# Antibody Substitutions Against a GIY-YIG Domain-Containing Protein

The antibody Fv studied here covers a mixed surface on a GIY-YIG domain-containing protein. Leucine, alanine and tyrosine side chains from a helix and a strand form a largely nonpolar patch, bordered by loops and a polar stretch near the C-terminus. None of these binders has been made or tested, so all structures and outcomes are computed.

Target sequence: MEEKKETIQKNYTYILKCSDGTLYTGWTNDLTKRLKAHNDGRGARYTKTRRPVALAYYESFCSKEEAMRREYEIKHLTRKEKEKLIQNQKENPA

Starting antibody: VH: EVQLVQSGAEVKKPGSSVKVSCKASGGSFKFHLISWVRQAPGQGLEWMGGIEPISGGTNYAQKFQGRVTITADESTSTAYMELSSLRSEDTAVYYCAREPIVKVGSSSNDYSWGQGTLVTVSS VL: NFMLTQPHSVSESPGKTVTISCTRSSGSIGDYDVYWYQQRPGSAPTTVIYRNSYRPSGVPDRFSGSIDSSSNSASLTISGLKTEDEADYYCQSKGSSPFTTVFGGGTKLTVL

Backbone model:
């Protein structure tokens, strides 16, 4: 008897470090596809001229509404607050 | 435990190209930066470039810009470094190394080096 | 770009303590993670310190890393020196542009 595993769609809020050292915050339901789009110059106007960009931080959510709310919160942090968030992220989160 | 396993030693003529592979045995590159570093005989470590496989982002040391191409294949957990227009000064051991790009989901086991690939360029 | 400067060589007796410095030429040392690598003759490098001060599993606690903002430098300290610690040691840090990295010139540690 085979058991099928359910696939759960994940949503992400993320921070990118840009080529000029600035930070960009976004959300997506497909982290790999979105990050590749940014480096292909098809992600956002802000990142297009600041390539390459690198993933610095992410959080996962079950719903896109949670990811979008978190994106809004993070966008309104100061640079120092964003850096503290990046620096304080835990290894091996559950 | 994850190991980075590199392709074997190569002997090349000046003007040719070399492509070195680096495979993550027992793991993946999903949240890793893969760097290529070389060491000429009796010399220190020299960074050549790196790739973030999840984003496809690359950057290269200015010295190698235009001669080096770094790629990654996530499906096989293999990174590649190709160096063209080889010169005798390119004789070196070539290393790949990985490190986590974010702290989330990482551990001390995510910091590793390949065994090295000797590339000898001689006429 | 920036440079990381290390002493060319250091030496000390077994059981003693050495400190290997790594001075950053531009940008603040504290804004970018520092890594330390050990390389024994004929072998690939291995990581002994990551993110300034953490040790990978299996690295003895006599290895420690630190940052000094006033001198704009990082340090690797090895206490209780053993003859097996004789190796080349490299520091590494990042630039402001993604993926950009620089190695120090390396320090040969001799244990006499």
């Amino acid at each position: 008897m085979e058991e099928k595993k359910e696939t759960i769609q994940k949503n992400y809020t993320y921070i990118l470090k840009c080529s000029d050292g600035t930070l960009y915050t976004g959300w997506t339901n497909d982290l790999t596809k979105r990050l590749k789009a940014h480096n292909d110059g098809r992600g956002a106007r802000y990142t297009k001229t600041r390539r390459p960009v690198a993933l610095a931080y992410y959080e996962s959510f079950c719903s896109k509404e949670e990811a979008m709310r978190r994106e809004y919160e993070i966008k309104h942090l100061t640079r120092k607050e964003k850096e503290k968030l990046i620096q304080n992220q835990k290894e091996n989160p559950a | 435990e994850v190991q980075l396993v590199q392709s074997g030693a190569e002997v090349k003529k000046p003007g040719s190209s070399v492509k070195v592979s680096c495979k993550a045995s027992g793991g993946s590159f999903k949240f890793h930066l893969i760097s290529w570093v070389r060491q000429a005989p009796g010399q220190g470590l020299e960074w050549m470039g790196g790739i973030e496989p999840i984003s496809g982002g690359t950057n290269y040391a200015q010295k190698f810009q235009g001669r080096v191409t770094i790629t990654a294949d996530e499906s096989t957990s293999t990174a590649y470094m190709e160096l063209s227009s080889l010169r005798s000064e390119d004789t070196a051991v070539y290393y790949c190394a990985r490190e986590p790009i974010v702290k989330v989901g990482s551990s001390s086991n995510d910091y590793s080096w390949g065994q090295g690939t000797l590339v000898t360029v001689s006429s | 770009n920036f440079m990381l400067t290390q002493p060319h060589s250091v030496s000390e007796s077994p059981g003693k303590t050495v400190t290997i410095s790594c001075t950053r030429s531009s940008g603040s040392i504290g804004d970018y993670d520092v890594y330390w690598y050990q390389q024994r003759p004929g072998s690939a490098p291995t990581t002994v310190i990551y993110r300034n001060s953490y040790r990978p599993s299996g690295v003895p606690d006599r290895f420690s890393g630190s940052i000094d903002s006033s001198s704009n430098s990082a340090s690797l300290t090895i206490s209780g020196l053993k003859t097996e610690d004789e190796a080349d040691y490299y520091c590494q840090s990042k630039g402001s542009s993604p993926f950009t990295t620089v190695f120090g010139g390396g320090t040969k540690l001799t244990v006499l």

Antibody residues are marked HC (heavy chain) or LC (light chain), and numbering is sequential along each chain. At the start, CDR-H2 meets the target helix around Leu35, while CDR-H1 and CDR-H3 share target Leu55 and Tyr58. CDR-H3 also reaches target Gln87 and Gln89, CDR-L2 meets target Glu91, and CDR-L3 covers the area around target Ser19, Pro52 and Ala54.

## 1. HC S55Q

With HC S55Q in CDR-H2, the candidate is predicted to underperform the starting design by a wide margin. The serine rests against target Leu35 and hydrogen-bonds to target Asn39 through both backbone and side chain. The glutamine variant cannot be placed reliably. Although also polar, glutamine is probably too long for this close arrangement, and serine stays.

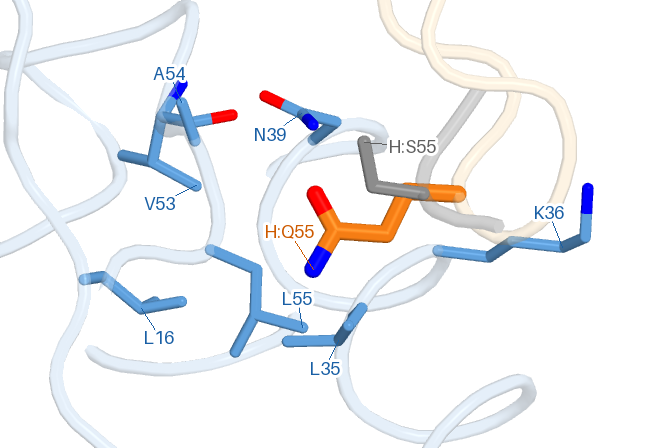
HC S55Q is overlaid on the earlier pose, with the old side chain gray, the new one orange, and target residues including Leu35 and Asn39 blue. Throughout, dashed lines are the polar contacts of just the one model drawn; some don't hold up in repeat predictions, and the text doesn't count them.

## 2. HC V104T

The binder is altered by HC V104T in CDR-H3, and its predicted grip tightens. Valine lies against target Gln89 and forms a backbone hydrogen bond to it. Threonine, similar in shape but more polar, holds no lasting contact, and HC Phe31 also loses touch with target Leu31. These losses do not explain the gain. The candidate becomes the running best.

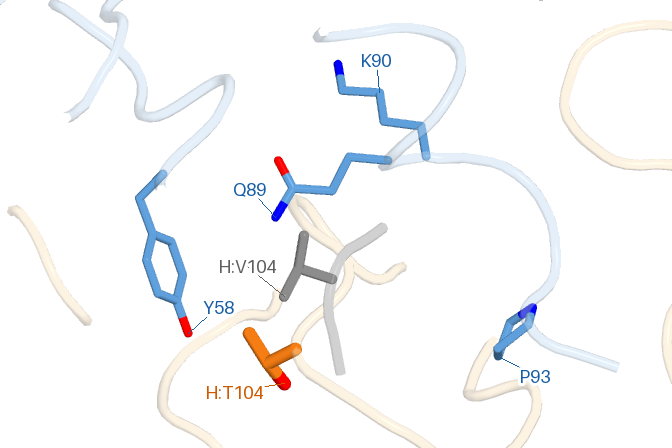
HC V104T is shown with target Tyr58, Gln89, Lys90 and Pro93.

## 3. LC P98L

For variant LC P98L, computed affinity falls far below that of the running best. This CDR-L3 proline fits against target Cys18, Ser19 and Ala54, whereas leucine yields no dependable binding arrangement. Proline is compact and restricts the backbone, so its replacement may both crowd the site and relax the loop. Proline is retained.

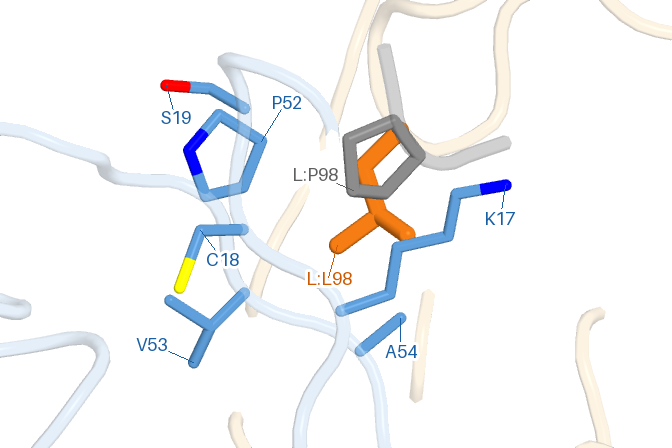
LC P98L is overlaid on the earlier pose beside target Cys18, Ser19, Pro52 and Ala54.

## 4. HC I54P

HC I54P pushes predicted binding sharply downward and is set aside. From CDR-H2, isoleucine covers Leu31, Thr32 and Leu35 on the target helix. With proline, the position of the antibody becomes uncertain. The small ring probably cannot reproduce the reach of a branched hydrocarbon side chain across these leucines.

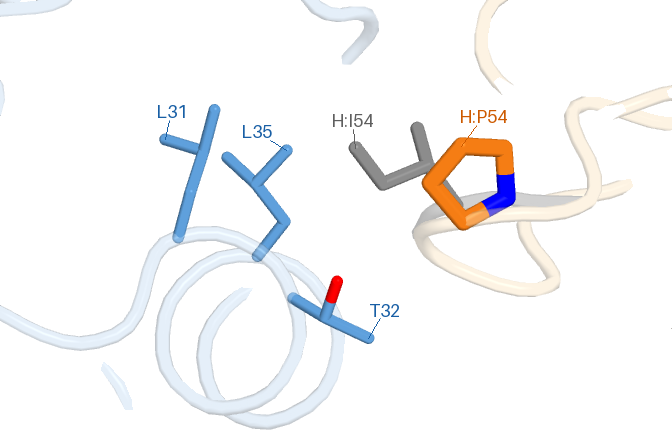
HC I54P is overlaid on the earlier pose beside target Leu31, Thr32 and Leu35.

## 5. HC P53Q

Assessed with HC P53Q, the binder greatly underperforms the running best in the prediction. This CDR-H2 proline only grazes target Lys36, yet the glutamine variant has no convincing modelled complex. So light a contact hardly accounts for the loss. The proline, which stays, may instead shape the loop that presents HC Ile54 and HC Ser55.

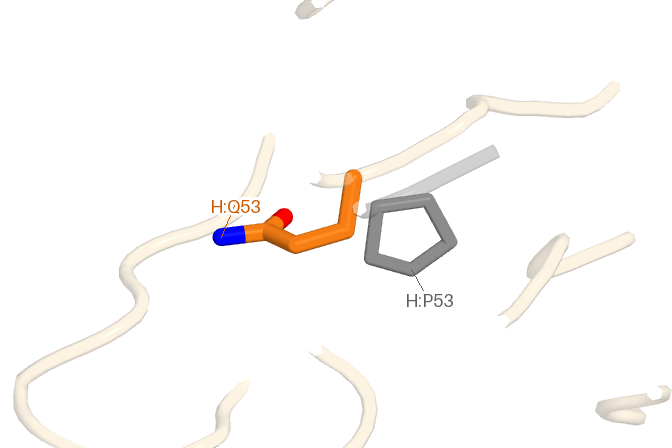
HC P53Q is overlaid on the earlier pose, with no target residue near enough to draw.

## 6. HC K103A

The substitution HC K103A greatly loosens the modelled grip. In the running best, this CDR-H3 lysine lies along target Gln89, while the alanine variant settles into no reliable orientation. Alanine removes both a long side chain and a positive charge, and either could matter. Lysine is kept.

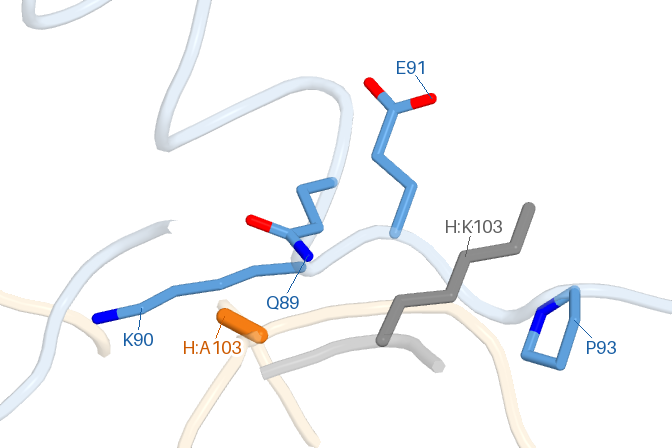
HC K103A is overlaid on the earlier pose near target Gln89, Lys90 and Glu91.

## 7. LC Y50E

Variant LC Y50E has much lower predicted affinity than the running best and is dropped. This framework tyrosine makes no persistent contact with the target, and the glutamate variant cannot be positioned with confidence, so the contacts offer no explanation. Exchanging an aromatic ring for a negative charge might disturb the support of nearby loops.

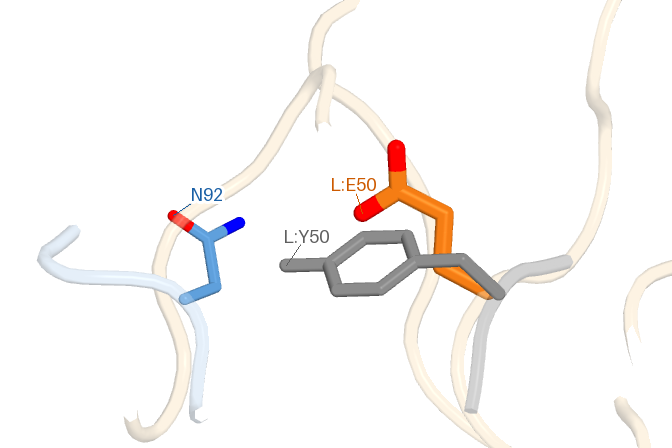
LC Y50E is overlaid on the earlier pose near target Asn92.

## 8. LC R51D

LC R51D drives computed binding steeply downward. This CDR-L2 arginine forms a salt bridge with target Glu91 in the starting design but has no stable contact in the running best. Aspartate leaves the binding mode unresolved. Charge reversal near a glutamate could be unfavorable, although the contacts do not establish this. Arginine remains.

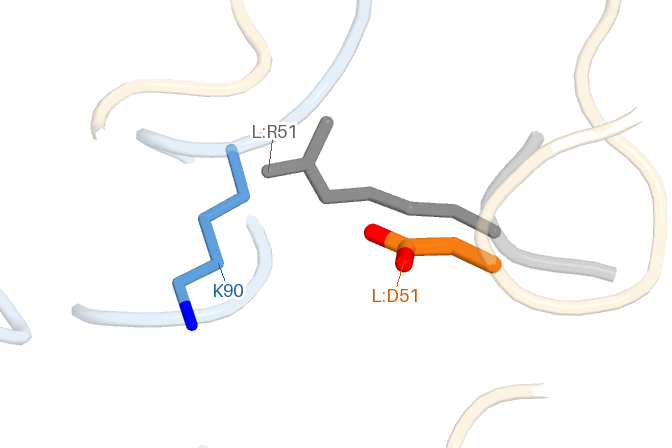
LC R51D is overlaid on the earlier pose near target Lys90.

## 9. HC K30D

The candidate carrying HC K30D is predicted to fall far short of the running best. The CDR-H1 lysine merely brushes target Thr32, and no trustworthy complex emerges with aspartate. That faint contact does not explain so large an effect, which may reflect altered electrostatics or loop shape. The substitution is discarded.

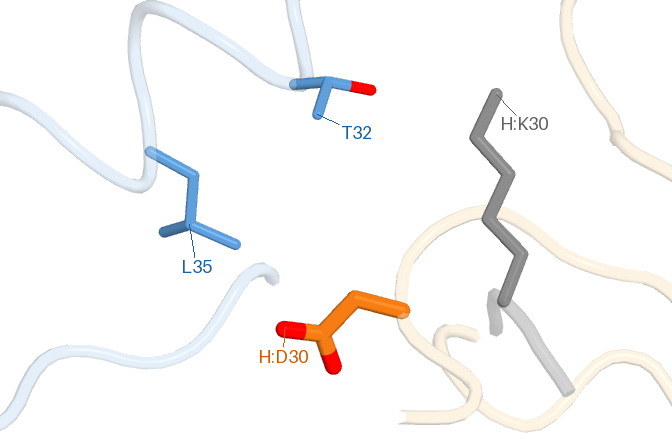
HC K30D is shown with target Thr32 and Leu35.

## 10. LC R51W

The binder is altered by LC R51W, and its expected grip becomes much looser. Arginine has no steady partner on the target, and the tryptophan variant has no well-defined placement. Since a small acid and a large aromatic both fare badly here, the likely common cause is the loss of arginine itself, whether its charge or a structural role. It is retained.

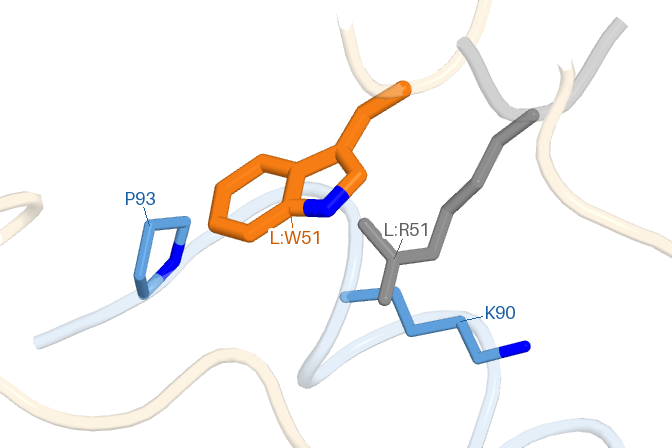
LC R51W is shown with target Lys90 and Pro93.

## 11. LC S97V

With LC S97V in CDR-L3, predicted affinity increases relative to the running best. Serine and valine each make only glancing contact with target Ser19, so the contacts leave the improvement unexplained. A beta-branched side chain may steady the loop beside LC Pro98. The substitution joins HC V104T in the new running best.

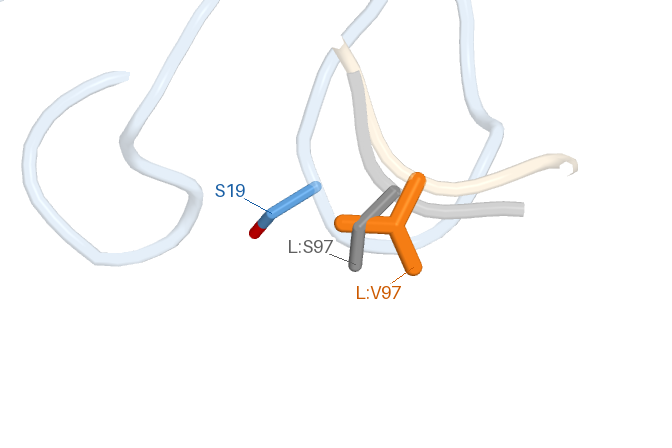
LC S97V is shown beside target Ser19.

## 12. HC I54K

HC I54K sends modelled binding far downward and is rejected. Isoleucine sits on target Leu31, Thr32 and Leu35, but the variant docks differently, with lysine against target Ser19 and Pro52. Burying a charge against leucines is costly, which may be why the original arrangement is lost.

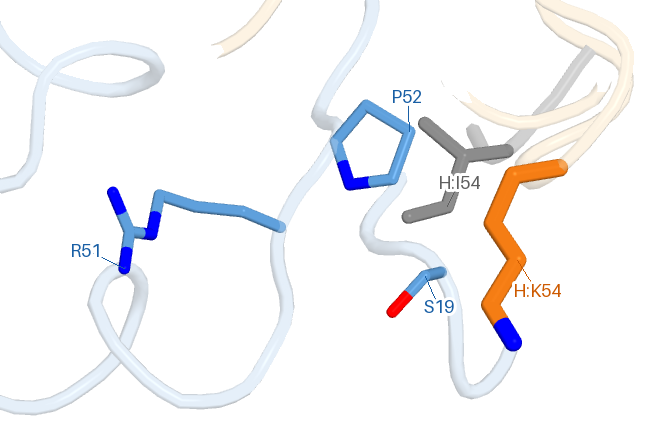
HC I54K is shown near target Ser19, Arg51 and Pro52, with the old binder overlaid on the new pose.

## 13. HC I54H

Assessed with HC I54H, the binder is predicted to trail the running best by a large margin. The pose again changes, and the isoleucine's hold on the helix gives way to a faint contact between histidine and target Ser19. Together, proline, lysine and histidine suggest that this site needs both the nonpolar character and the shape of isoleucine, which stays.

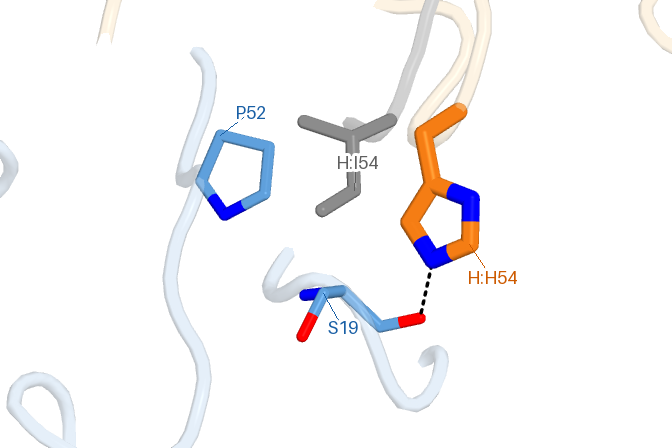
HC I54H is shown near target Ser19 and Pro52, with the old binder overlaid on the new pose.

## 14. HC K103A

HC K103A, now made in the design carrying LC Val97, loosens the predicted grip severely. Lysine here lies against target Gln87 and Gln89. Alanine keeps no consistent contact, and the antibody adopts another orientation. The preference for lysine thus holds in both backgrounds, and the running best is unchanged.

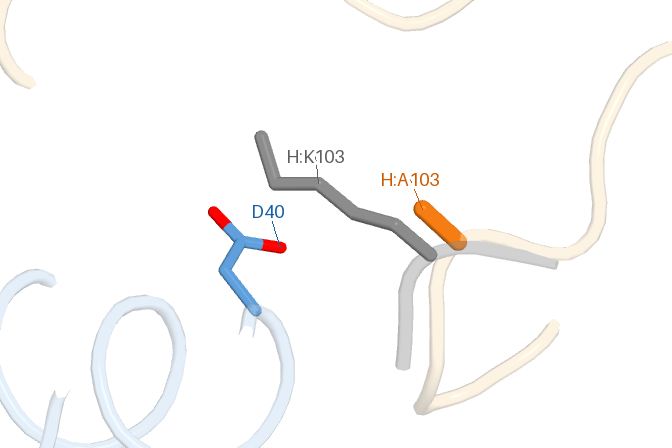
HC K103A is shown near target Asp40, with the old binder overlaid on the new pose.

## 15. HC F31V

Variant HC F31V in CDR-H1 has lower computed affinity than the running best. Phenylalanine meets target Tyr58, whereas valine, probably too short to reach, has no regular partner. Elsewhere, HC Thr104 gains a backbone hydrogen bond to target Gln89, and LC Tyr50 now touches and hydrogen-bonds to target Glu91. These additions apparently do not repay the lost aromatic contact, so phenylalanine stays.

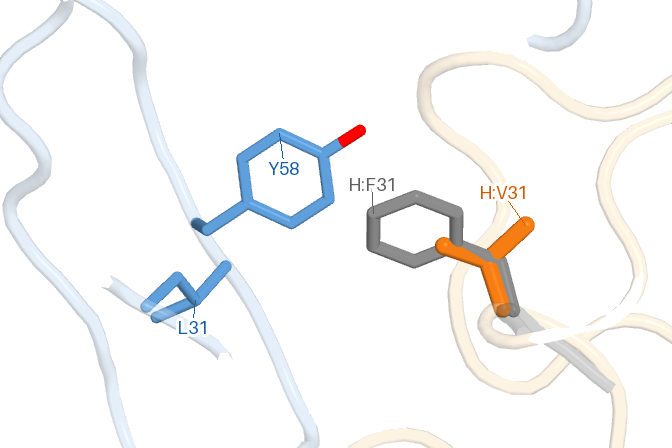
HC F31V is shown with target Leu31 and Tyr58.

## 16. HC K103L

HC K103L pushes predicted binding strongly downward. The lysine's contacts with target Gln87 and Gln89 disappear, and leucine meets target Asp40 in a different pose. Since leucine fares badly as alanine does, hydrocarbon bulk alone seems insufficient. This polar part of the target probably favors the charge or reach of lysine, which is kept.

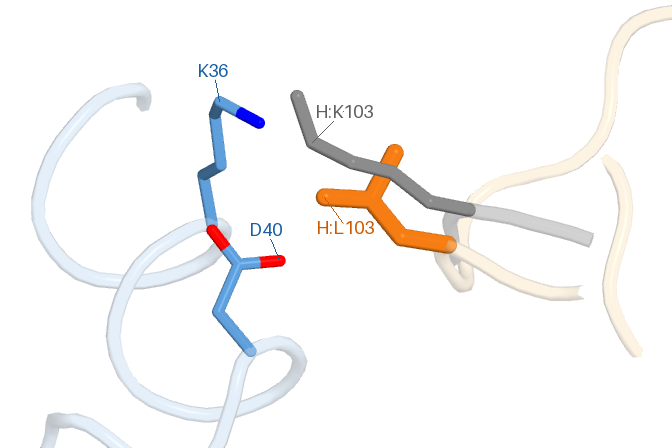
HC K103L is shown near target Lys36 and Asp40, with the old binder overlaid on the new pose.

## 17. HC V102F

With HC V102F in CDR-H3, the candidate is predicted to outperform the running best and replaces it. Valine contacts only target Tyr58. Phenylalanine spans Leu55, Ala56 and Tyr58 on the target strand, along with Gln89, Lys90 and Glu91 in the target loop. HC Ile54 also gains contact with target Leu55, and HC Thr104 hydrogen-bonds to the backbone of target Gln89. The larger ring plausibly fills space between strand and loop that valine leaves open.

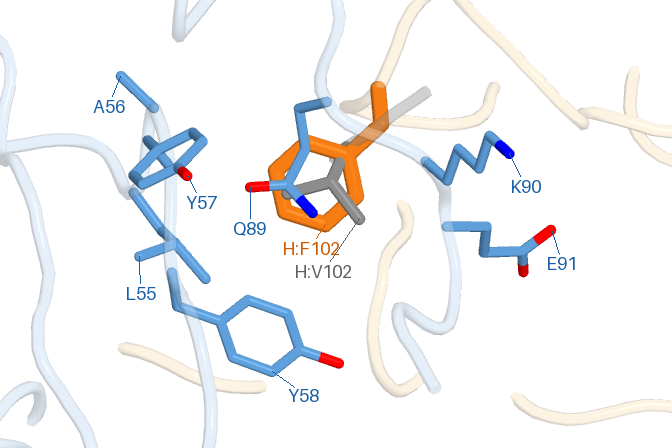
HC V102F is shown with target Leu55, Ala56, Tyr58, Gln89, Lys90 and Glu91.

## The final design and what the target favors

The best design overall combines HC V104T, LC S97V and HC V102F, and it is predicted to bind far better than the start.

Final antibody: VH: EVQLVQSGAEVKKPGSSVKVSCKASGGSFKFHLISWVRQAPGQGLEWMGGIEPISGGTNYAQKFQGRVTITADESTSTAYMELSSLRSEDTAVYYCAREPIFKTGSSSNDYSWGQGTLVTVSS VL: NFMLTQPHSVSESPGKTVTISCTRSSGSIGDYDVYWYQQRPGSAPTTVIYRNSYRPSGVPDRFSGSIDSSSNSASLTISGLKTEDEADYYCQSKGSVPFTTVFGGGTKLTVL

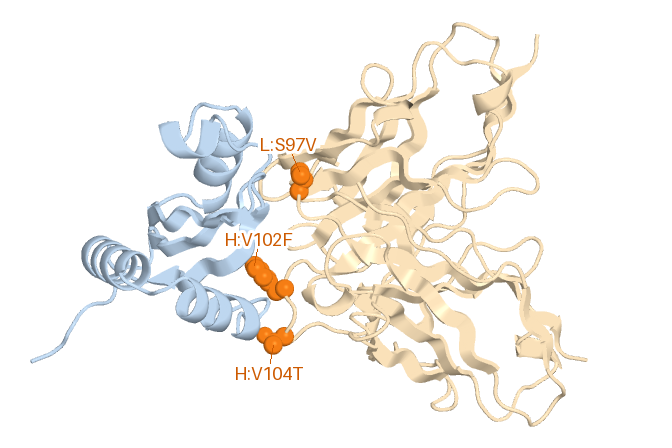
The final complex has the target in pale blue, the binder in pale orange, and side chains that differ from the start as orange spheres.

The final interface is modelled with confidence, and the predictions favor nonpolar coverage of its center. Aromatic rings at HC 31 and HC 102 cover target Leu55 and Tyr58, with HC Ile101 also against that leucine. HC Ile54 supplies a branched aliphatic side chain for the target helix. LC Pro98 and LC Phe99 cover target Pro52 and Ala54, and the small, nonpolar LC Val97 joins them at target Pro52.

Around this center, the models favor short polar side chains at HC 55, where serine bonds to target Asn39, and HC 104, where threonine bonds to the backbone of target Asn88, Gln89 and Lys90. HC Glu52 bonds to the backbone of target Leu55, while HC Asp110 lies near the like charge of target Glu91, a possible liability. Neither antibody residue is varied here.

The predictions also favor keeping HC Lys30, HC Pro53, HC Lys103, LC Tyr50 and LC Arg51, even though none is a steady contact in the final model. They disfavor glutamine at HC 55, leucine at LC 98, shrinking the ring at HC 31 to valine, and replacing HC Ile54 with proline or a charged or polar side chain.